Side-chain replacements in a nanobody against a MarR-type protein

The target was an HTH marR-type domain-containing protein from Bacillales, with the sequence: MRRAAASENLNPTEFSILEVLFLNGKQTIHQVGESILVSSGSMTYTIDKLENRGLIYRSACPDDRRAIHLDLTELGKKQMEKIMPKHQALTSYVLGSLKNDEAERLVEMLNRVKNRAEN

The starting nanobody, numbered sequentially and not by an antibody scheme, was: EVQLVESGGGLVQPGRSLTLSCAASGFTFSGADMTWYRQAPGKQRELVAFIGQQRTFWADSVKGRFTISRDNAKNSIYLQMNSLRPEDTALYYCAAGLRNPFLGMLSPHYWGQGTQVTVSS

A model of the two together, with the target as the first chain:
Amino acid sequence: MRRAAASENLNPTEFSILEVLFLNGKQTIHQVGESILVSSGSMTYTIDKLENRGLIYRSACPDDRRAIHLDLTELGKKQMEKIMPKHQALTSYVLGSLKNDEAERLVEMLNRVKNRAEN
Amino acid sequence: EVQLVESGGGLVQPGRSLTLSCAASGFTFSGADMTWYRQAPGKQRELVAFIGQQRTFWADSVKGRFTISRDNAKNSIYLQMNSLRPEDTALYYCAAGLRNPFLGMLSPHYWGQGTQVTVSS
């Protein structure tokens, strides 16, 4: 099964950033980082790549100089509008075999793994 | 604990309209991404429409005919289906995506039992 990210020349981290911005709108870099699992160095590198491709942009928060907002450009929005229905269909296909209780247990197990990795 | 209950399905003639509802409980509804999926017999489950905090989108096959909406006060989403066709016949499911920062897009979905829509002459 082909990943939507691969067909658009996006690696998983690049796609995850675009997805968070597409679904949730403008967010700070910190908020995006909380939604995905990446190192801070990998985050900055990936943001630079996406910005250079014209898919996202940074903006400063006038009220909090420590905060930098990310949002999709119009090109980024249009690209994600094409990708997201296919990606959600793939996610549904992959995750559709899990019952609700199995999905909850998977989240519990992955959260335990995350907690150890952050130590 | 998470519960999703679909309703509003039925038998309708082609060209008619139908509104599906999904009532949710057991989680903070306003922060959830909500989706309608459908599955025809012998087919894979497919996305119909998505509604999050900031975005809506649809499958190409229903674009322009179906509208998704949410009412956070009632913990509900709706699917307005217009110009129904026989190929829209399917079991329609409501799903909730509860974001887990660790899992991002791979966060699992919670599913309702489905409501049957049959479009037939």

All structures, and all gains, losses and ties in binding, were computed rather than measured.

The first variant had glutamate in place of the nanobody's Arg55, phenylalanine in place of Asn100 and methionine in place of Phe102. Arg55, in CDR2, had hydrogen-bonded to the backbone of target Phe22; in CDR3, Asn100 had bonded to target Asn111, and Phe102 had touched target Leu37, Leu110 and Lys114. The combination was predicted to diminish binding. It gave no reliable pose to explain the loss, and the starting design remained the parent.

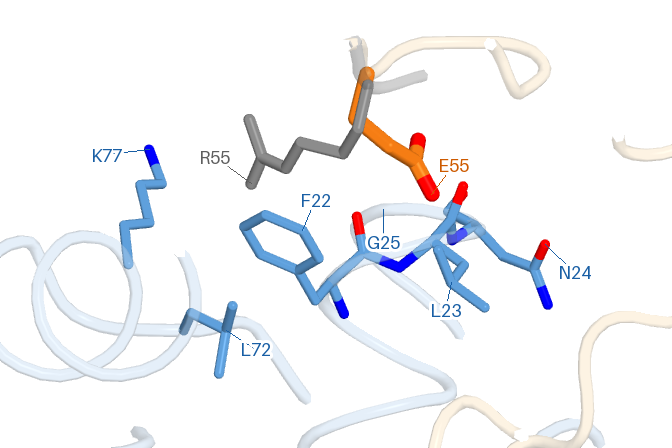
Glutamate (orange) in place of Arg55 (gray), overlaid on the parent's pose, with target residues including Phe22 and Lys77 in blue. Dashes in these pictures mark polar contacts in a single prediction; the text follows the consensus of the predictions, so the two can differ.

Next came isoleucine in place of Phe57, leucine in place of Arg99 and glutamate in place of Gly104. Only Phe57, in CDR2, had made substantial contact, lying against target Phe22, Met84, Pro85 and Gln88. Predicted binding diminished. The pose was uncertain, but isoleucine may have covered this largely nonpolar patch less well than a ring.

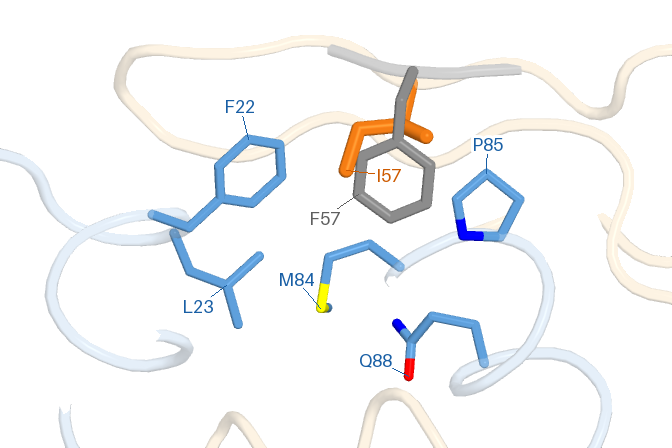
Isoleucine in place of Phe57, overlaid on the parent's pose near target Phe22, Met84 and Pro85.

Tryptophan in place of Arg55 was combined with valine in place of Trp58 and asparagine in place of Pro101. Arg55 had rested on target Phe22 and Leu23, while the other two had only grazed the surface. These replacements were predicted to diminish binding, and no dependable structure showed why.

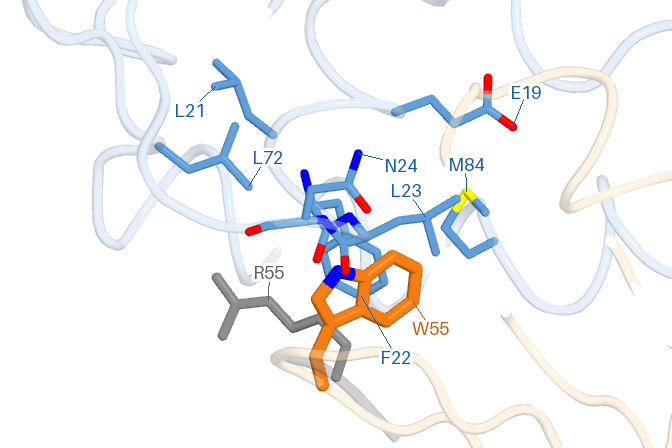
Tryptophan in place of Arg55, overlaid on the parent's pose near target Phe22 and Leu23.

Another variant carried methionine in place of Gln54, glutamate in place of Met105 and isoleucine in place of Leu106. Gln54 had touched target Asn24, Met105 had met target Phe15 and Glu19, and Leu106 had brushed target Leu95. Computed binding diminished. Repulsion between the new glutamate and target Glu19 was plausible, although the pose was unresolved.

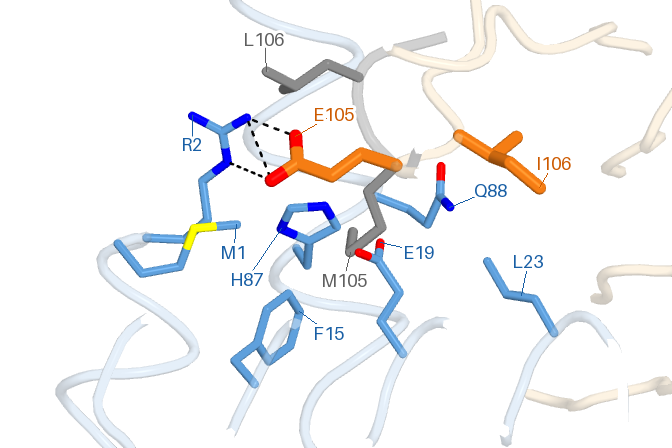
Glutamate in place of Met105 and isoleucine in place of Leu106, with target Phe15 and Glu19.

Valine in place of Gln54, proline in place of Gly104 and leucine in place of Met105 altered the same contacts with target Asn24, Phe15 and Glu19; the glycine had had no steady partner. This set was predicted to diminish binding. No trustworthy pose emerged, though proline may have restricted the shape of CDR3.

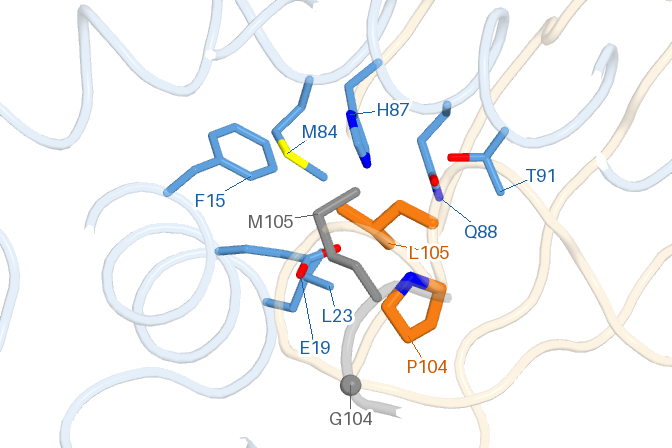
Leucine in place of Met105 and proline in place of Gly104, overlaid on the parent's pose near target Phe15 and Glu19.

Aspartate in place of Arg55 came with methionine in place of Pro108 and asparagine in place of His109. Arg55 had held target Phe22, Pro108 had lain against target Ala103 and Val107, and His109 had made only glancing contacts. Modelled binding diminished, and the complex was too uncertain to reveal a cause.

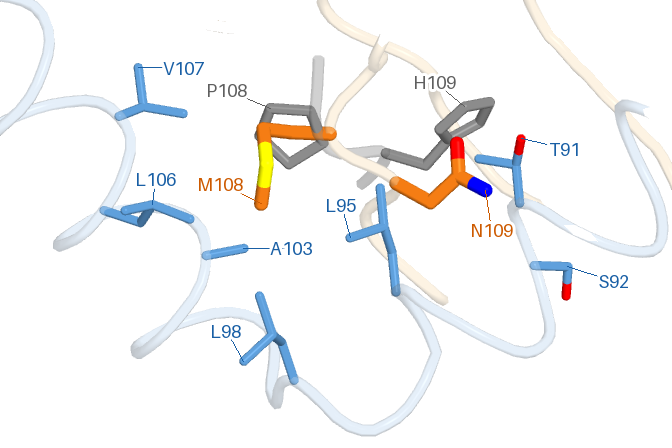
Methionine in place of Pro108 and asparagine in place of His109, with target Leu95, Ala103 and Val107.

Within CDR3, one variant put asparagine in place of Pro101, isoleucine in place of Phe102 and leucine in place of Met105. The latter two had touched nonpolar target residues, including Leu37, Leu110 and Phe15. The prediction was diminished binding. Without a credible pose, poorer packing remained a conjecture.

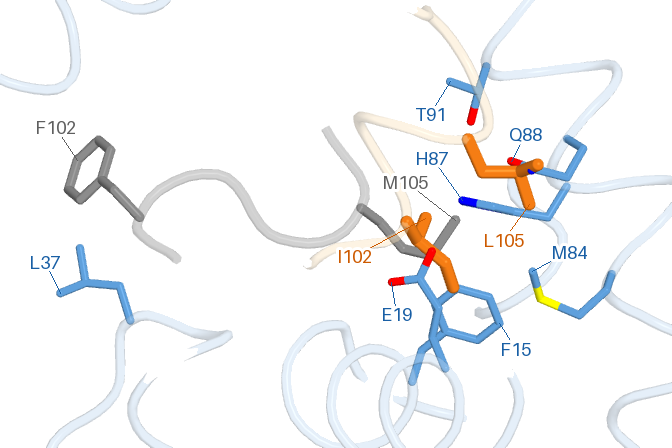
Leucine in place of Met105 and isoleucine in place of Phe102, overlaid on the parent's pose near target Phe15 and Leu37.

Valine in place of Arg55, tyrosine in place of Arg99 and threonine in place of Met105 followed. The old residues had touched target Phe22, Ser35 (faintly) and Phe15, respectively. Together the replacements were predicted to diminish binding, with no settled structure to account for it.

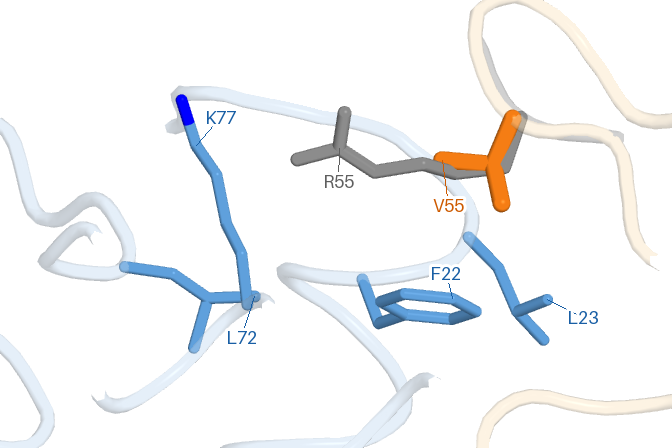
Valine in place of Arg55, overlaid on the parent's pose near target Phe22 and Lys77.

The next variant had valine in place of Gln54, arginine in place of Gly97 and valine in place of Pro108. Gln54 had touched target Asn24 and Pro108 target Ala103 and Val107, whereas Gly97, in CDR3, had lacked a steady partner. This variant was predicted to boost binding greatly and became the parent. Arg97 formed a salt bridge with target Glu19 and a hydrogen bond to Gln88. Val54 made a backbone hydrogen bond with target Leu23, and Val108 lay against target Val107. The long arginine probably helped by reaching polar groups that glycine could not, although its effect was not isolated.

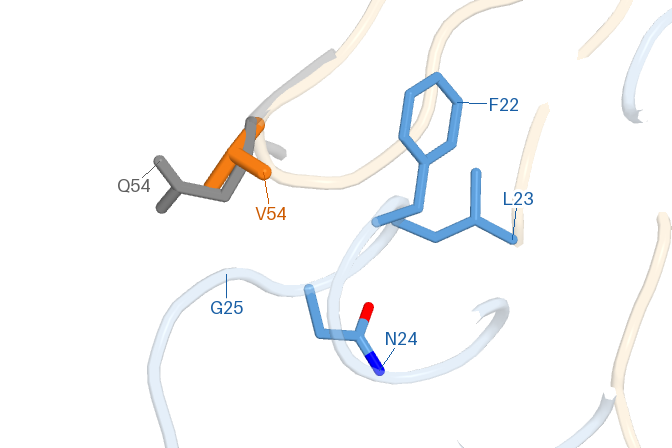
Valine in place of Gln54, with target Leu23 and Asn24.

This parent received tyrosine in place of Phe50, methionine in place of Phe57 and tryptophan in place of Ser107. The two CDR2 rings had covered target Leu23, Gln88, Met84 and Pro85, and the backbone of Ser107 had bonded to target Thr91. Predicted binding diminished sharply. Trp107 hydrogen-bonded to target Glu19 and His87, but Met57 kept only target Pro85, and Arg97 lost its bond to target Gln88. The added contacts apparently could not offset the disturbance to existing ones.

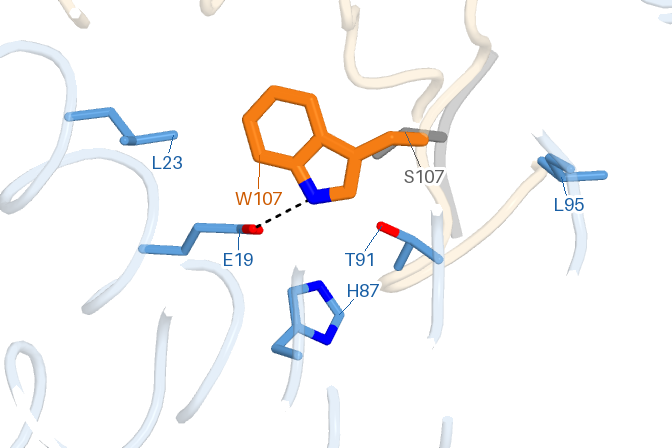
Tryptophan in place of Ser107, with target Glu19, His87 and Thr91.

Glutamate in place of Gln53 was tested with isoleucine in place of Phe102 and tryptophan in place of Met105. Gln53 had touched target Asn24; Phe102, target Leu37, Val113 and Lys114; and Met105, target Pro12, Phe15 and His87. The set was predicted to diminish binding. Trp105 reached more of the target, but Glu53 made little contact, and Val54 and Arg99 lost polar bonds, which may have outweighed the extra packing.

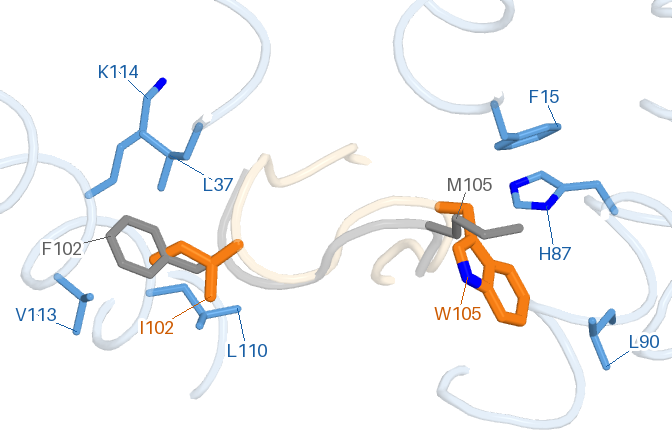
Tryptophan in place of Met105 and isoleucine in place of Phe102, with target Phe15, His87 and Leu110.

Lysine in place of Arg55, methionine in place of Phe57 and asparagine in place of Tyr110 came next. The first two had engaged target Phe22, Met84 and Pro85, and Tyr110, in CDR3, had lain along target Asn100, Ala103 and Glu104. Computed binding diminished greatly. No reliable pose was found, perhaps because two separate patches lost their aromatic partners at once.

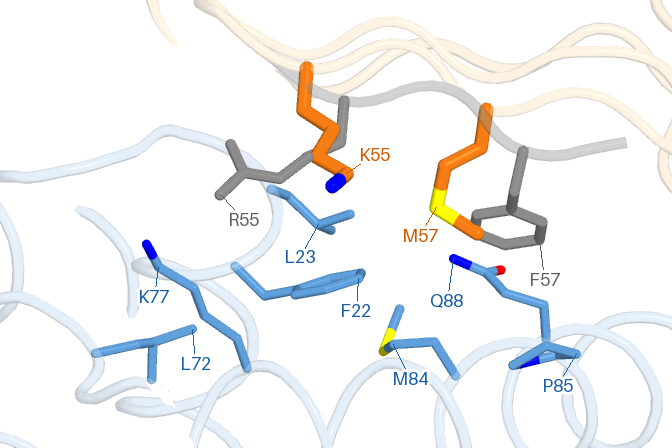
Lysine in place of Arg55 and methionine in place of Phe57, with target Phe22, Met84 and Pro85.

A further CDR3 variant had leucine in place of Pro101, glycine in place of Phe102 and phenylalanine in place of Met105. Pro101 had touched target Ser35 and Ile36, while the other two had occupied the patches around target Leu37 and Phe15. These replacements were predicted to boost binding and were carried forward. All three new residues merely skimmed the target, so their contacts did not explain the gain. Framework Tyr37 now reached target Ala89 and Phe57 regained target Phe22, suggesting that the nanobody had settled differently.

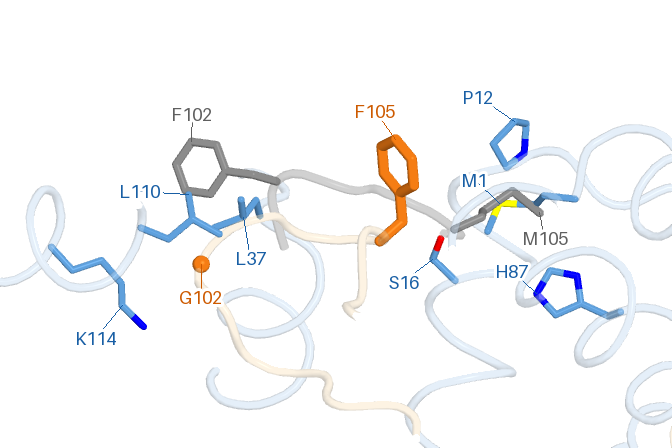
Phenylalanine in place of Met105 and glycine in place of Phe102, with target Pro12, Leu37 and His87.

Tryptophan in place of Arg55 was then paired with aspartate in place of Leu101. Arg55 had still bonded to target Phe22, and Leu101 had grazed target Leu110 and Lys114. The pair was predicted to diminish binding severely. The pose was unresolved; either the bulky ring or a charge near nonpolar surface could have been responsible.

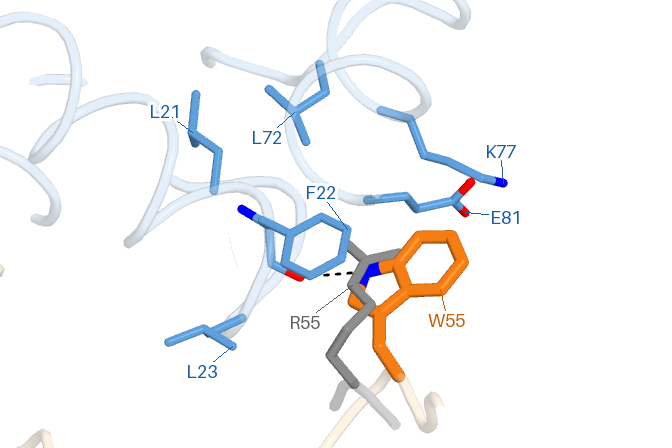
Tryptophan in place of Arg55, with target Phe22 and Lys77.

Another variant combined aspartate in place of Gly31, in CDR1, with arginine in place of Leu98 and asparagine in place of His109. Only His109 had made steady contact, with target Thr91, Ser92, Leu95 and Gly96. Modelled binding diminished. Asp31 and Arg98 found no partners, Asn109 touched the target only lightly, and Tyr37 and Arg99 each lost a hydrogen bond. Contacts seemed to have been surrendered for too little return.

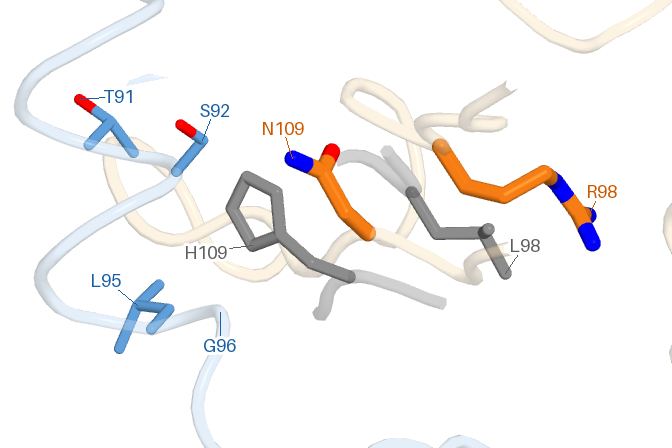
Asparagine in place of His109 and arginine in place of Leu98, with target Thr91, Ser92 and Leu95.

Serine in place of Thr35 accompanied tyrosine in place of Phe50 and glycine in place of Arg97. Thr35 had brushed target Gln88, Phe50 had covered target Leu23 and Gln88, and Arg97 had bonded to target Glu19 and Gln88. Predicted binding was greatly diminished. Tyr50 retained only target Leu23, and the other two made no steady contact. Removing arginine was a likely cause, though Tyr50 had also featured in an earlier large loss.

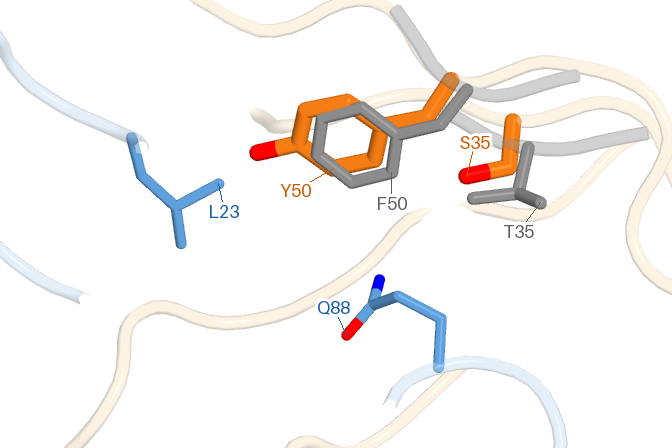
Tyrosine in place of Phe50 and serine in place of Thr35, with target Leu23 and Gln88.

Threonine in place of Val54, isoleucine in place of Arg55 and tryptophan in place of Phe105 changed residues that had touched target Asn24, Phe22 and, faintly, Leu95. They were predicted to leave binding about the same. Thr54 grazed target Leu23, Trp105 reached target Met1, and Ile55 rested on target Phe22 without a hydrogen bond. The arginine's bond therefore appeared dispensable in this setting.

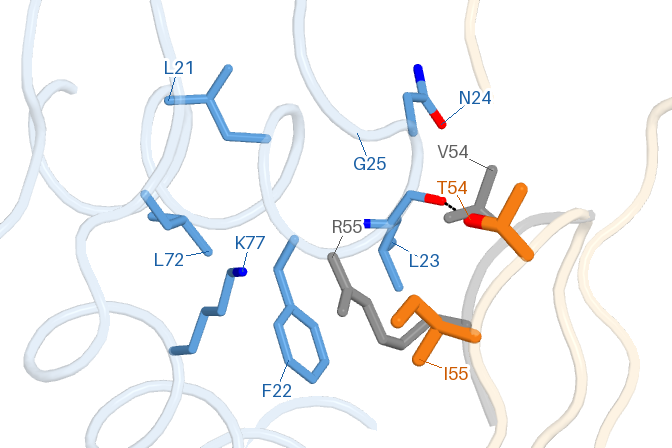
Isoleucine in place of Arg55 and threonine in place of Val54, with target Phe22, Leu23 and Asn24.

The unchanged parent next received phenylalanine in place of Gly102 and aspartate in place of His109. Gly102 had skimmed target Leu37, and His109 had lain along the target helix from Thr91 to Gly96. The pair was predicted to boost binding, and this variant became the parent. Phe102 met target Leu110, Asp109 kept contact with target Leu95, and framework Arg45 engaged target Tyr93. Arg97 lost its salt bridge but bonded to target Thr91. The restored ring and new framework contacts may both have contributed.

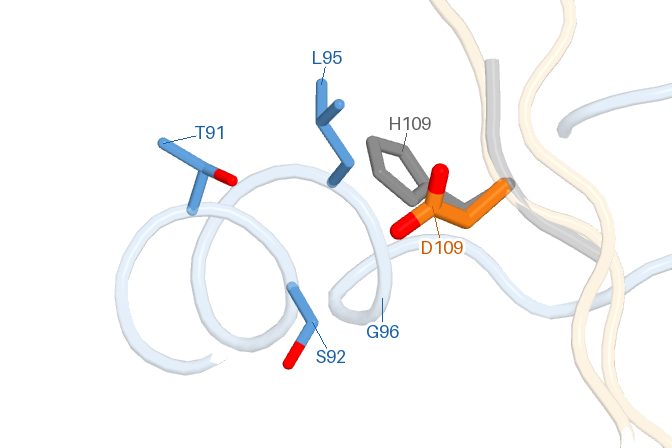
Aspartate in place of His109, with target Thr91, Ser92, Leu95 and Gly96.

Methionine in place of Phe57 was then combined with leucine in place of Phe105. Phe57 had spanned target Phe22, Met84, Pro85 and Gln88, and Phe105 had touched target Leu37. This was predicted to diminish binding greatly. Met57 retained only target Phe22, while Leu105 shifted to target Pro12. Losing the ring that bridged two target helices was the likelier cause, since every variant lacking Phe57 had fared worse.

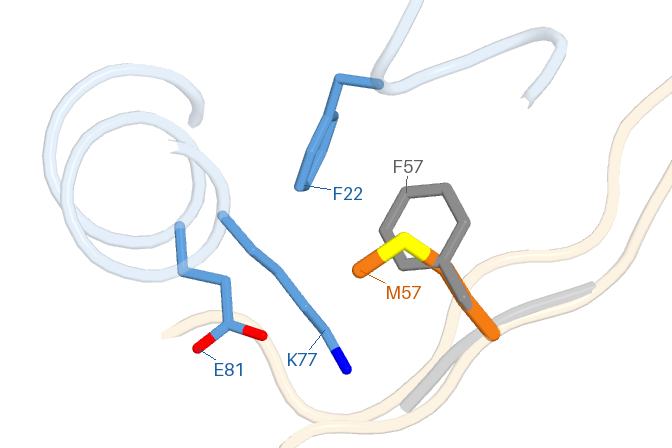
Methionine in place of Phe57, with the parent overlaid on the new pose near target Phe22, Lys77 and Glu81.

The best design overall carried Val54, Arg97, Leu101, Phe105, Val108 and Asp109, with Phe102 restored. Its interface was modelled with confidence, and together its replacements were predicted to boost binding greatly over the start. Its sequence was: EVQLVESGGGLVQPGRSLTLSCAASGFTFSGADMTWYRQAPGKQRELVAFIGQVRTFWADSVKGRFTISRDNAKNSIYLQMNSLRPEDTALYYCAARLRNLFLGFLSVDYWGQGTQVTVSS

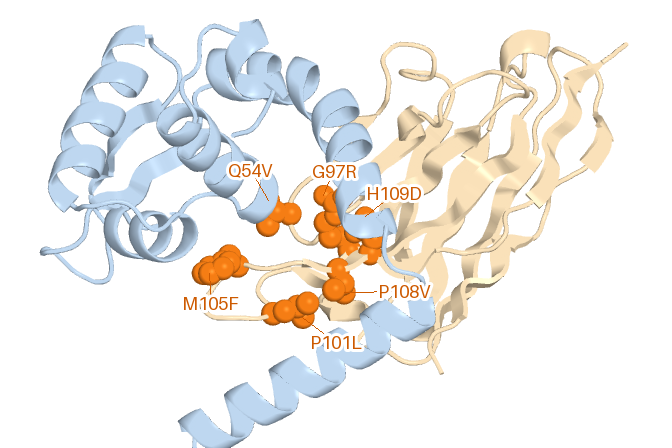
The final complex, with the target pale blue, the nanobody pale orange and side chains that differ from the start as orange spheres.

The predictions favored aromatic side chains against the target's helices and a long polar side chain reaching between them, although no replacement was tested alone. In CDR2, this meant Phe57 across target Phe22, Met84 and Pro85, Phe50 on target Leu23, and a compact Val54 beside target Asn24. In CDR3, it meant Arg97 bonded to target Gln88, Tyr110 along target Asn100 to Glu104, and nonpolar residues at 101, 102, 105 and 108 facing target Leu37, Val107 and Leu110. Framework Tyr37, Arg45 and Trp111, never varied, completed the interface around target Ser92. Nanobody position 55 accommodated arginine or, in one combination, isoleucine. The predictions disfavored variants with isoleucine or methionine at 57, tyrosine at 50, glycine at 97, asparagine at 109 or 110, or tryptophan or an acidic residue at 55.